A leucine on one of the target's helices made a distinctive landmark at this site, with leucine, phenylalanine and arginine side chains from the binder gathered around it. The target was a lysozyme inhibitor LprI family protein from Sphingomonas, possibly a single domain of it, and the binder was a helical minibinder of 83 residues. All the structures and binding changes here came from computational predictions of the interface, not from measurements.

Target sequence: MIWLALFLAQADGVERTKEDEAFCSSDKSGQPYRFCMADREHARAERQLVVAFARARRAAVEQKRRIDAFRRSTGDVTLLGNPMLVLETSQRVWERSFRADCHLLGLASATGNAGTEGVTASLKCEVDRIQQRVQFLEQAF

Starting binder: PTDEEVNRLSDSNAKQVIVQNAVLFALRDELEDRLPEAISLVEGLSGESAREILRRIEDITSFDELFDAAKEALAEDRRRAAA

Structure prediction before any mutation:
Amino acid sequence: MIWLALFLAQADGVERTKEDEAFCSSDKSGQPYRFCMADREHARAERQLVVAFARARRAAVEQKRRIDAFRRSTGDVTLLGNPMLVLETSQRVWERSFRADCHLLGLASATGNAGTEGVTASLKCEVDRIQQRVQFLEQAF
Amino acid sequence: PTDEEVNRLSDSNAKQVIVQNAVLFALRDELEDRLPEAISLVEGLSGESAREILRRIEDITSFDELFDAAKEALAEDRRRAAA
């Protein structure tokens, strides 16, 4: 569904993409350019997060097997860990936290009723947090 | 875990494992406000009932499932005590 929607938007948006590029590229010091760059970086970061989390999930499955084997060989029944549940929990708590933080930053950056400045600030905040999370997931497992 | 492994746990340790799962589920499922009640249910279980839940803990996949399992186990404890 998302991939089809993206393909349809790109097909329809060849002319819209050129208009979007003109809008986004016409003044690199302007707010439209900053928004466009933040939006593109955000989409890339989200895709990286999907990949990193999928890899972490596979690693958690393997960790469960190692924990179970160690428990059985040592007889230490206090090692009844569930790495998949811990990973899922950690991800959901992290997601709620960074979305709230970046929403707050967006509000703090808004000027009056208007403008994409708050949205751009929120997007950049999320890019930074997602990239940090990707690094964490890659290093933790 | 095997039945033998579960039987080797103290009552306190079995309940502690169940509570750890309840905390993780509550955080994941956004049900933290129900966590004190869930902990109270688990702490009130007989050791036998706690170990029975633990034997199937890997089949329990949500806060609500764990909560319901604890409620049923407590009700069973009360029926046994009344007999």
């Amino acid at each position: 569904m998302i991939w089809l929607a993206l393909f349809l938007a790109q097909a329809d948006g060849v002319e819209r993409t050129k208009e979007d590029e003109a809008f986004c590229s016409s003044d690199k010091s302007g707010q439209p350019y900053r928004f466009c760059m933040a939006d593109r970086e955000h989409a890339r970061a989200e895709r990286q997060l999907v990949v990193a989390f999928a890899r972490a999930r596979r690693a958690a499955v393997e960790q469960k097997r190692r924990i179970d084997a160690f428990r059985r060989s040592t007889g230490d029944v206090t090692l009844l860990g569930n790495p998949m549940l811990v990973l899922e929990t950690s991800q959901r708590v992290w997601e709620r936290s960074f979305r709230a933080d970046c929403h707050l930053l967006g509000l703090a950056s808004a000027t009056g009723n208007a403008g994409t400045e708050g949205v751009t600030a929120s997007l950049k905040c999320e890019v930074d947090r997602i990239q940090q999370r990707v690094q964490f997931l890659e290093q933790a497992f | 875990p095997t039945d033998e492994e579960v039987n080797r746990l103290s009552d306190s340790n079995a309940k502690q494992v169940i509570v750890q799962n309840a905390v993780l589920f509550a955080l994941r499922d956004e049900l933290e406000d129900r966590l004190p009640e869930a902990i109270s249910l688990v702490e009130g279980l007989s050791g036998e009932s706690a170990r029975e839940i633990l034997r199937r803990i890997e089949d329990i996949t949500s806060f609500d499932e764990l909560f319901d399992a604890a409620k049923e186990a407590l009700a069973e404890d009360r029926r046994r005590a009344a007999a």

That landmark was the target's L85. Its helix continued through V86, E88 and T89 to R92 and R96, while a neighboring loop presented V77, T78 and L80. A script chose the substitutions, and each variant was compared with the baseline, the best design up to that point.

## Variant 1: L24M

The binder's L24, in its second helix, packed against the target's L85, V86 and T89 and made a backbone hydrogen bond to T89. Here L24M lowered predicted binding, so the starting design remained the baseline.

Methionine kept the same partners and the hydrogen bond, so the contacts alone did not explain the loss. One possibility is that branched leucine fitted this patch more snugly than an unbranched, flexible chain of similar size.

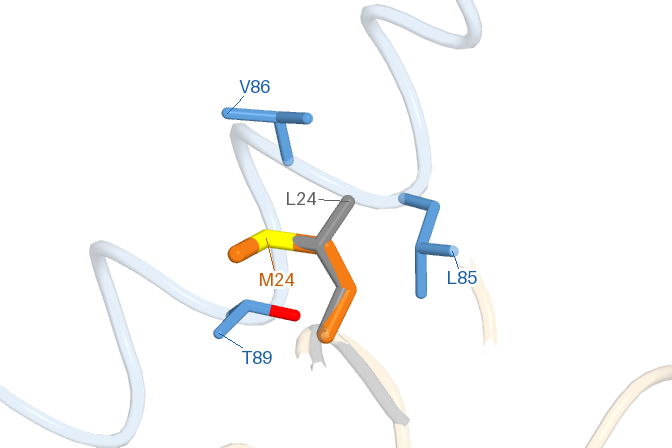
L24M beside the target's L85, V86 and T89, with the old side chain in gray, the new one in orange and target residues in blue. These views use one predicted model apiece and draw its polar contacts as dashes; only those that persist from model to model count as bonds in the text.

## Variant 2: E5F/L27E

E5, in the binder's first helix, formed a salt bridge with the target's R71 and packed against R71 and V77. L27, in the second helix, rested on the target's T89 and made a backbone hydrogen bond to R96. The bottom line on E5F/L27E was far poorer predicted binding, and the pair was discarded.

The model could not place this variant on the target with confidence. Phenylalanine removed the charge that paired with R71, while glutamate put a charge where a hydrophobic side chain had been. Either could have been responsible.

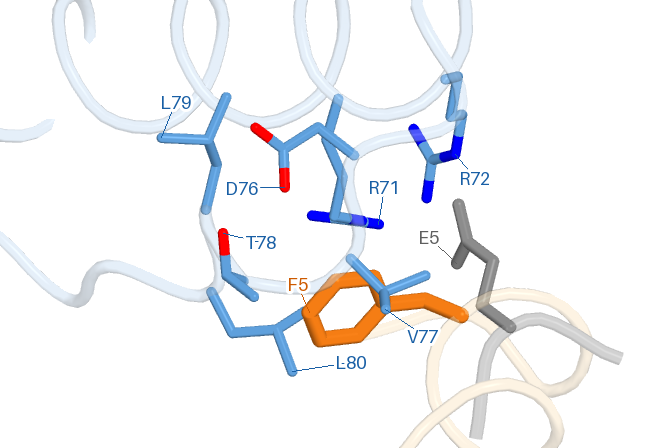
E5F, laid onto the earlier design's pose, with the target's R71, R72 and loop residues D76 through L80.

## Variant 3: E5W

This substitution changed only the binder's E5, the partner of the target's R71 and V77. The E5W variant was one to drop, as it was predicted to bind far worse.

Again, no reliable pose emerged. Aromatic rings can stack against arginine, but tryptophan apparently could not stand in for the salt bridge, and its bulk may have been hard to accommodate. A change at position 5 was enough by itself to unsettle the modelled complex.

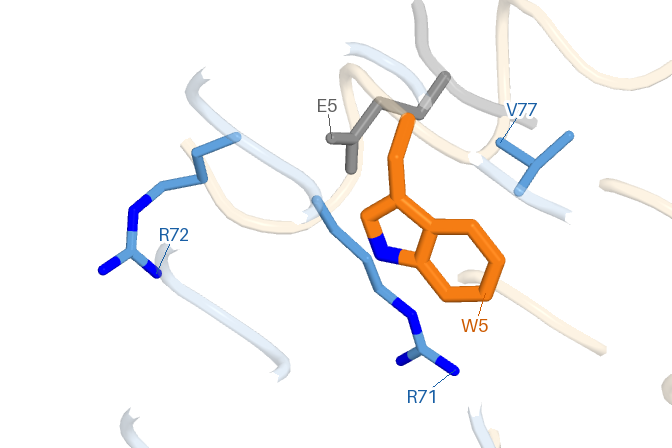
E5W with the target's R71, R72 and V77.

## Variant 4: E30K

E30 sat in the loop after the binder's second helix, forming salt bridges with the target's R92 and R96 and packing against R96. The model suggested that E30K left affinity far lower than before, and the baseline stayed put.

The binding arrangement became uncertain. Charge was the likely reason: lysine would give up the attraction to both arginines and bring a positive group toward an already positive patch.

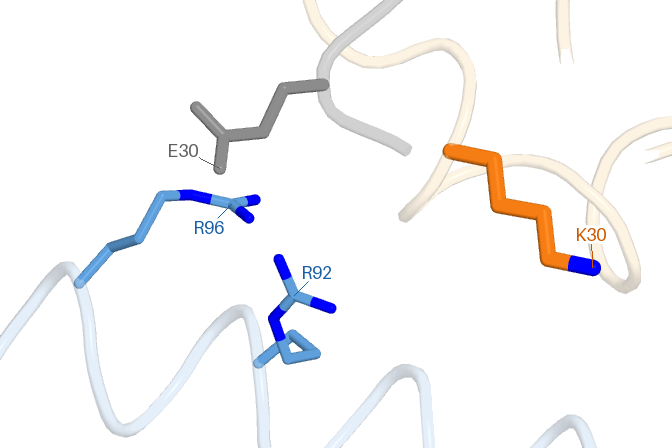
E30K, laid onto the earlier design's pose, with the target's R92 and R96.

## Variant 5: L9I/L54K

The binder's L9, in a loop, packed against the target's V77, while L54, in the fourth helix, touched the target's L80. With L9I/L54K introduced, binding was expected to weaken sharply, so neither substitution was kept.

There was no trustworthy pose to inspect. Lysine would be an awkward neighbor for the nonpolar L80, but isoleucine's branch near the backbone could also have disturbed the binder's loop. The effects could not be separated.

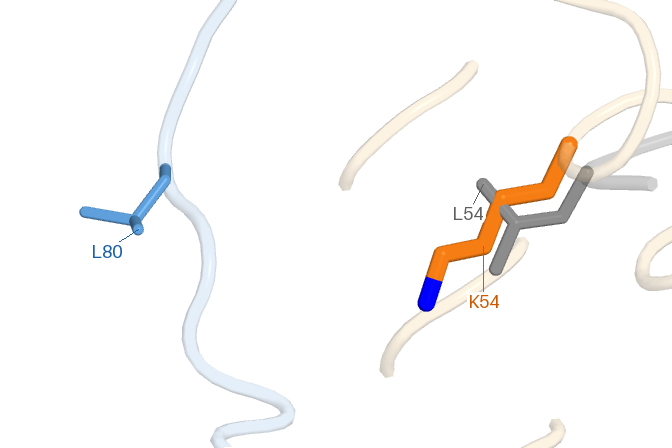
L54K beside the target's L80.

## Variant 6: R28E

R28, in the binder's second helix, lay against the target's L85, E88 and T89 and formed a salt bridge with E88. Here R28E greatly lowered predicted binding and was set aside.

The model found no convincing way to dock it. Arginine had offered a long stem for packing and a positive tip for E88. Glutamate probably fell short on both fronts, being shorter and carrying the same charge as its would-be partner.

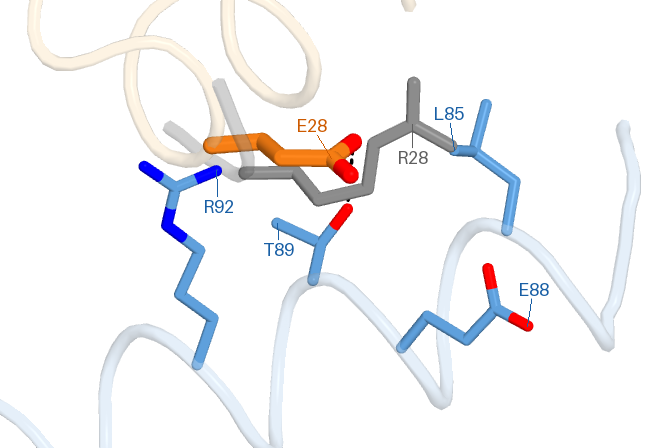
R28E with the target's L85, E88, T89 and R92.

## Variant 7: L24N/E58Q

The binder's L24 covered the target's L85, V86 and T89. E58, in the fourth helix, paired with the target's K64 but also lay near the like-charged D68. The bottom line on L24N/E58Q was much poorer predicted binding, leaving the baseline unchanged.

This complex also lacked a dependable pose. Asparagine plausibly offered too little nonpolar surface for the patch, while glutamine would relieve repulsion from D68 only by giving up the salt bridge to K64. Neither could be singled out.

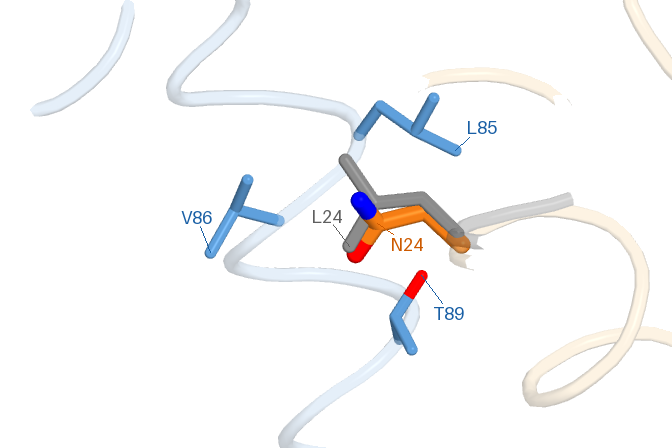
L24N with the target's L85, V86 and T89.

## Variant 8: F25M/L54M

F25, in the binder's second helix, packed against the target's L85, and the binder's L54 touched the target's L80. The F25M/L54M variant brought no real gain or loss in predicted binding and was not carried forward.

M25 still packed against L85, whereas M54 only grazed L80. Elsewhere on the binder, L9 picked up contact with L80 and V17 lost it. Position 25 apparently did not require an aromatic ring, at least in this pairing, and the packing around L80 seemed able to rearrange.

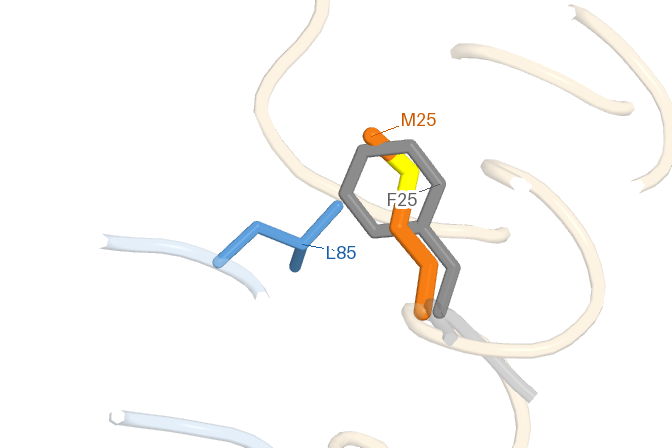
F25M beside the target's L85.

## Variant 9: E5D/F25L

This pair shortened the binder's E5, which met the target's R71 and V77, and replaced the F25 ring that lay on the target's L85. The model suggested that E5D/F25L left affinity lower than before, so it was dropped.

Both new residues kept their predecessors' partners, including the salt bridge to R71. However, the binder's P1 and V17 lost contact with the target's L80, and its R28 came away from L85, although L9 gained L80. The smaller side chains may have shifted how the binder sat, but this variant could not show which mattered more.

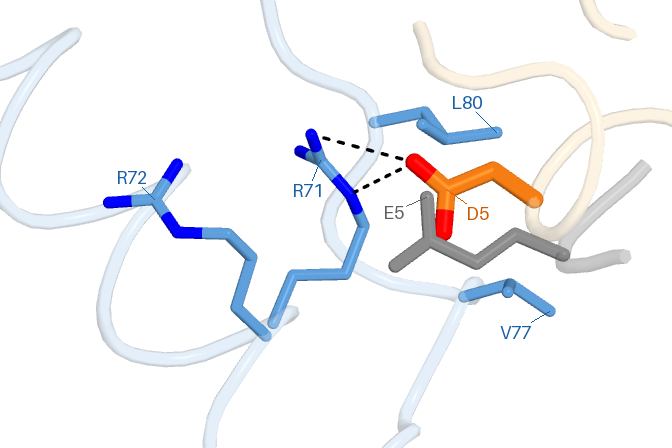
E5D with the target's R71, R72, V77 and L80.

## Variant 10: N21Y

N21, in the binder's second helix, only brushed the target's L85. With N21Y introduced, binding was expected to improve, and this variant became the new baseline.

Y21 packed against the target's N82 and L85 and formed a hydrogen bond to N82. Tyrosine seemed well suited to this junction of loop and helix, with a ring to cover surface that asparagine had barely reached and a hydroxyl for the polar groups nearby.

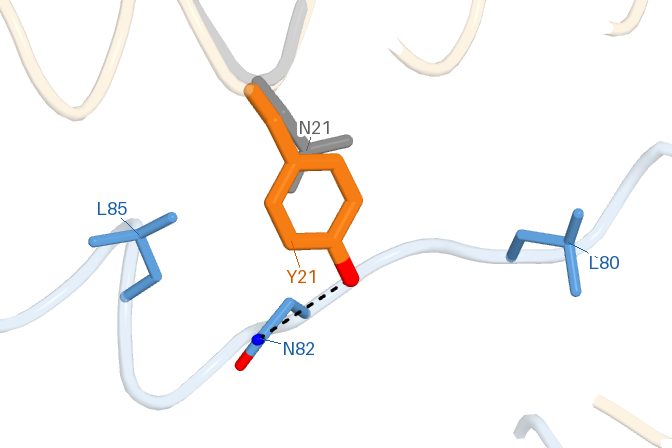
N21Y with the target's L80, N82 and L85.

## Variant 11: N13Q

The binder's N13, also in the second helix, made only glancing contact with the target's T78. Here N13Q kept predicted binding about steady, and the N21Y baseline stood.

Glutamine's extra length produced no closer packing with T78, which probably explained the lack of gain. The binder's E30 lost its salt bridge to the target's R96 in this model, without an evident penalty.

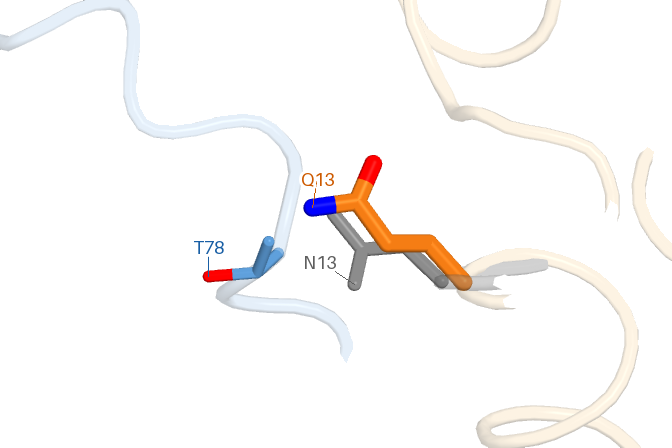
N13Q beside the target's T78.

## Variant 12: R8D

In the baseline, R8 of the binder's first helix hydrogen-bonded to the backbone of the target's G75 and packed against V77. The bottom line on R8D was far poorer predicted binding, so arginine stayed.

The model no longer settled on a credible complex. Aspartate is short and cannot donate a hydrogen bond to a backbone carbonyl, so it probably lost arginine's hold on the target's loop.

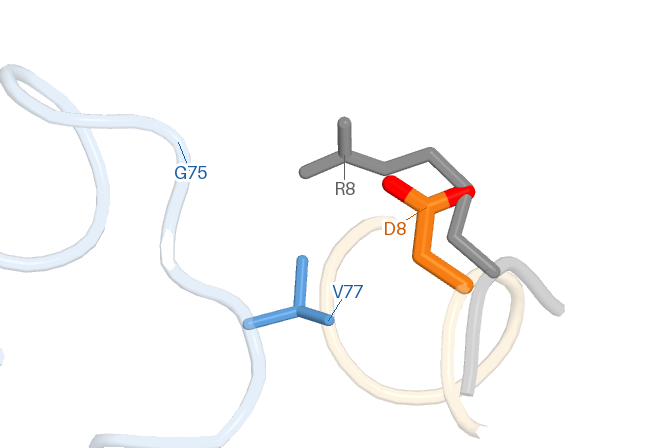
R8D, laid onto the earlier design's pose, with the target's G75 and V77.

## Variant 13: L27Y/E30D

The binder's L27 rested on the target's T89, while E30 formed salt bridges with the target's R92 and R96 and packed against R96. The L27Y/E30D variant was a keeper: it was predicted to bind better and became the baseline, with N21Y retained.

Y27 packed against the target's V93 instead of T89, a turn farther along the helix. D30 kept both salt bridges but gave up the packing on R96. The longer ring may have found a better hydrophobic partner, or the shorter acid may have sat more comfortably. Because they arrived together, neither could take the credit.

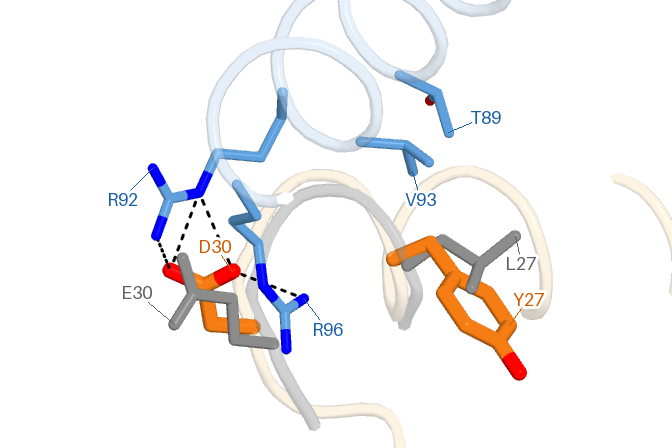
L27Y/E30D with the target's T89, R92, V93 and R96.

## Variant 14: L24R

The binder's L24 still packed against the target's L85, V86 and T89 in the new baseline. The model suggested that L24R left affinity far lower than before, and it was rejected.

R24 kept contact with L85 and V86 and the backbone hydrogen bond to T89, but no longer packed against T89. A long, charged side chain was probably a poor match for this largely nonpolar patch. As with methionine, keeping the hydrogen bond was not enough.

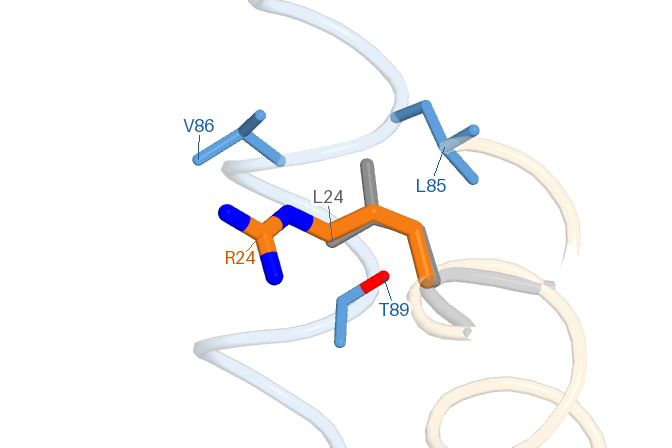
L24R with the target's L85, V86 and T89.

## Variant 15: Y21F/L24S

In this baseline, the binder's Y21 packed against the target's N82 and L85, with its hydrogen bond now modelled to the backbone of L80. L24 covered the target's L85, V86 and T89. With Y21F/L24S introduced, binding was expected to weaken greatly, so the baseline held.

F21 preserved the ring's packing but lacked the hydroxyl for hydrogen bonding. S24 kept L85 and the backbone hydrogen bond while losing the packing on V86 and T89, and the binder's L9 came off the target's T78. The loss fitted the earlier results at position 24, leaving the hydroxyl's own contribution unresolved.

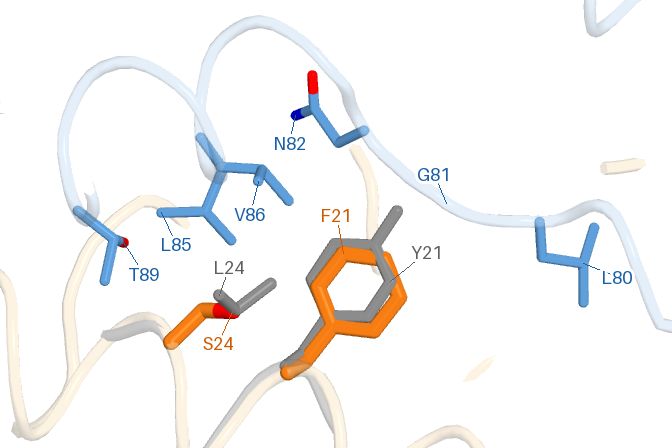
Y21F/L24S with the target's L80, G81, N82, L85, V86 and T89.

## Variant 16: E5D

This time aspartate alone replaced the binder's E5, which formed a salt bridge with the target's R71 and packed against R71 and V77. Here E5D lowered predicted binding and was not kept.

D5 held on to R71, salt bridge included, but lost V77, and the binder's L9 lost the target's T78. Together with the aromatic substitutions, this suggested that position 5 needed both a negative charge and glutamate's reach.

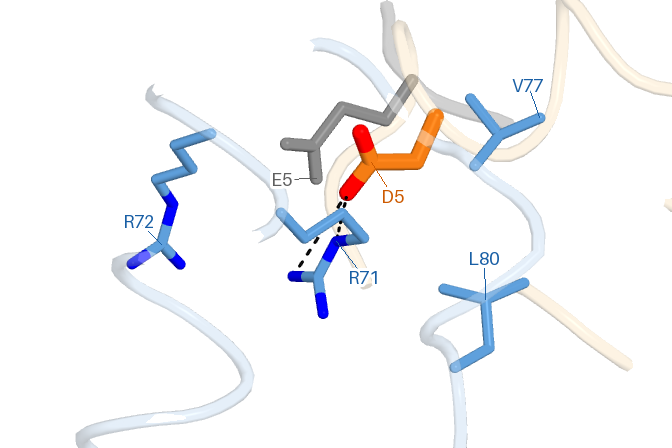
E5D alone, with the target's R71, R72, V77 and L80.

## What the target wants

The best design overall carried N21Y/L27Y/E30D. It had a confidently modelled interface and was predicted to bind far better than the starting design.

Final binder: PTDEEVNRLSDSNAKQVIVQYAVLFAYRDDLEDRLPEAISLVEGLSGESAREILRRIEDITSFDELFDAAKEALAEDRRRAAA

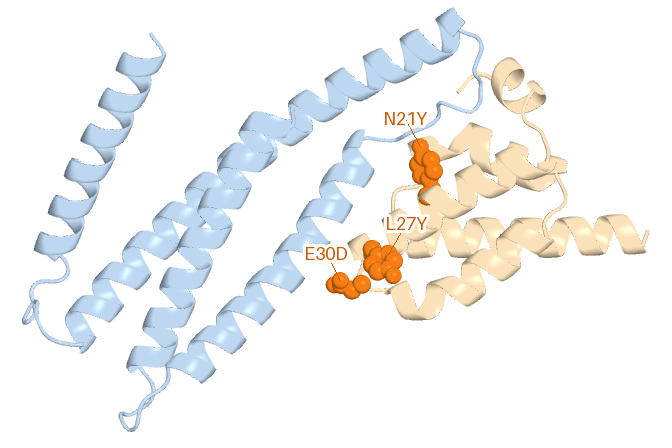
The whole final complex, with the target in pale blue, the binder in pale orange and the side chains that differ from the start as orange spheres.

The predictions favored a hydrophobic center built on the binder's second helix. Leucine was preferred at position 24, over the target's L85, V86 and T89, and tyrosine at position 21, against N82 and L85. Position 25 kept its contact with L85 as any of the hydrophobic residues tried. Tyrosine at 27, reaching the target's V93, was favored in combination with aspartate at 30.

Around that center, the predictions favored complementary charges: the binder's E5 against R71, R28 against E88, and an acid at 30 against R92 and R96. R8 was worth keeping beside the target's G75 and V77. The binder's E32 and E58 also paired with the target's R96 and K64, though neither was tested alone.

The changes to avoid, on these predictions, were charge reversals at binder positions 8, 28 and 30, aromatic or shorter side chains at 5, and polar, charged or more flexible replacements for the leucine at 24.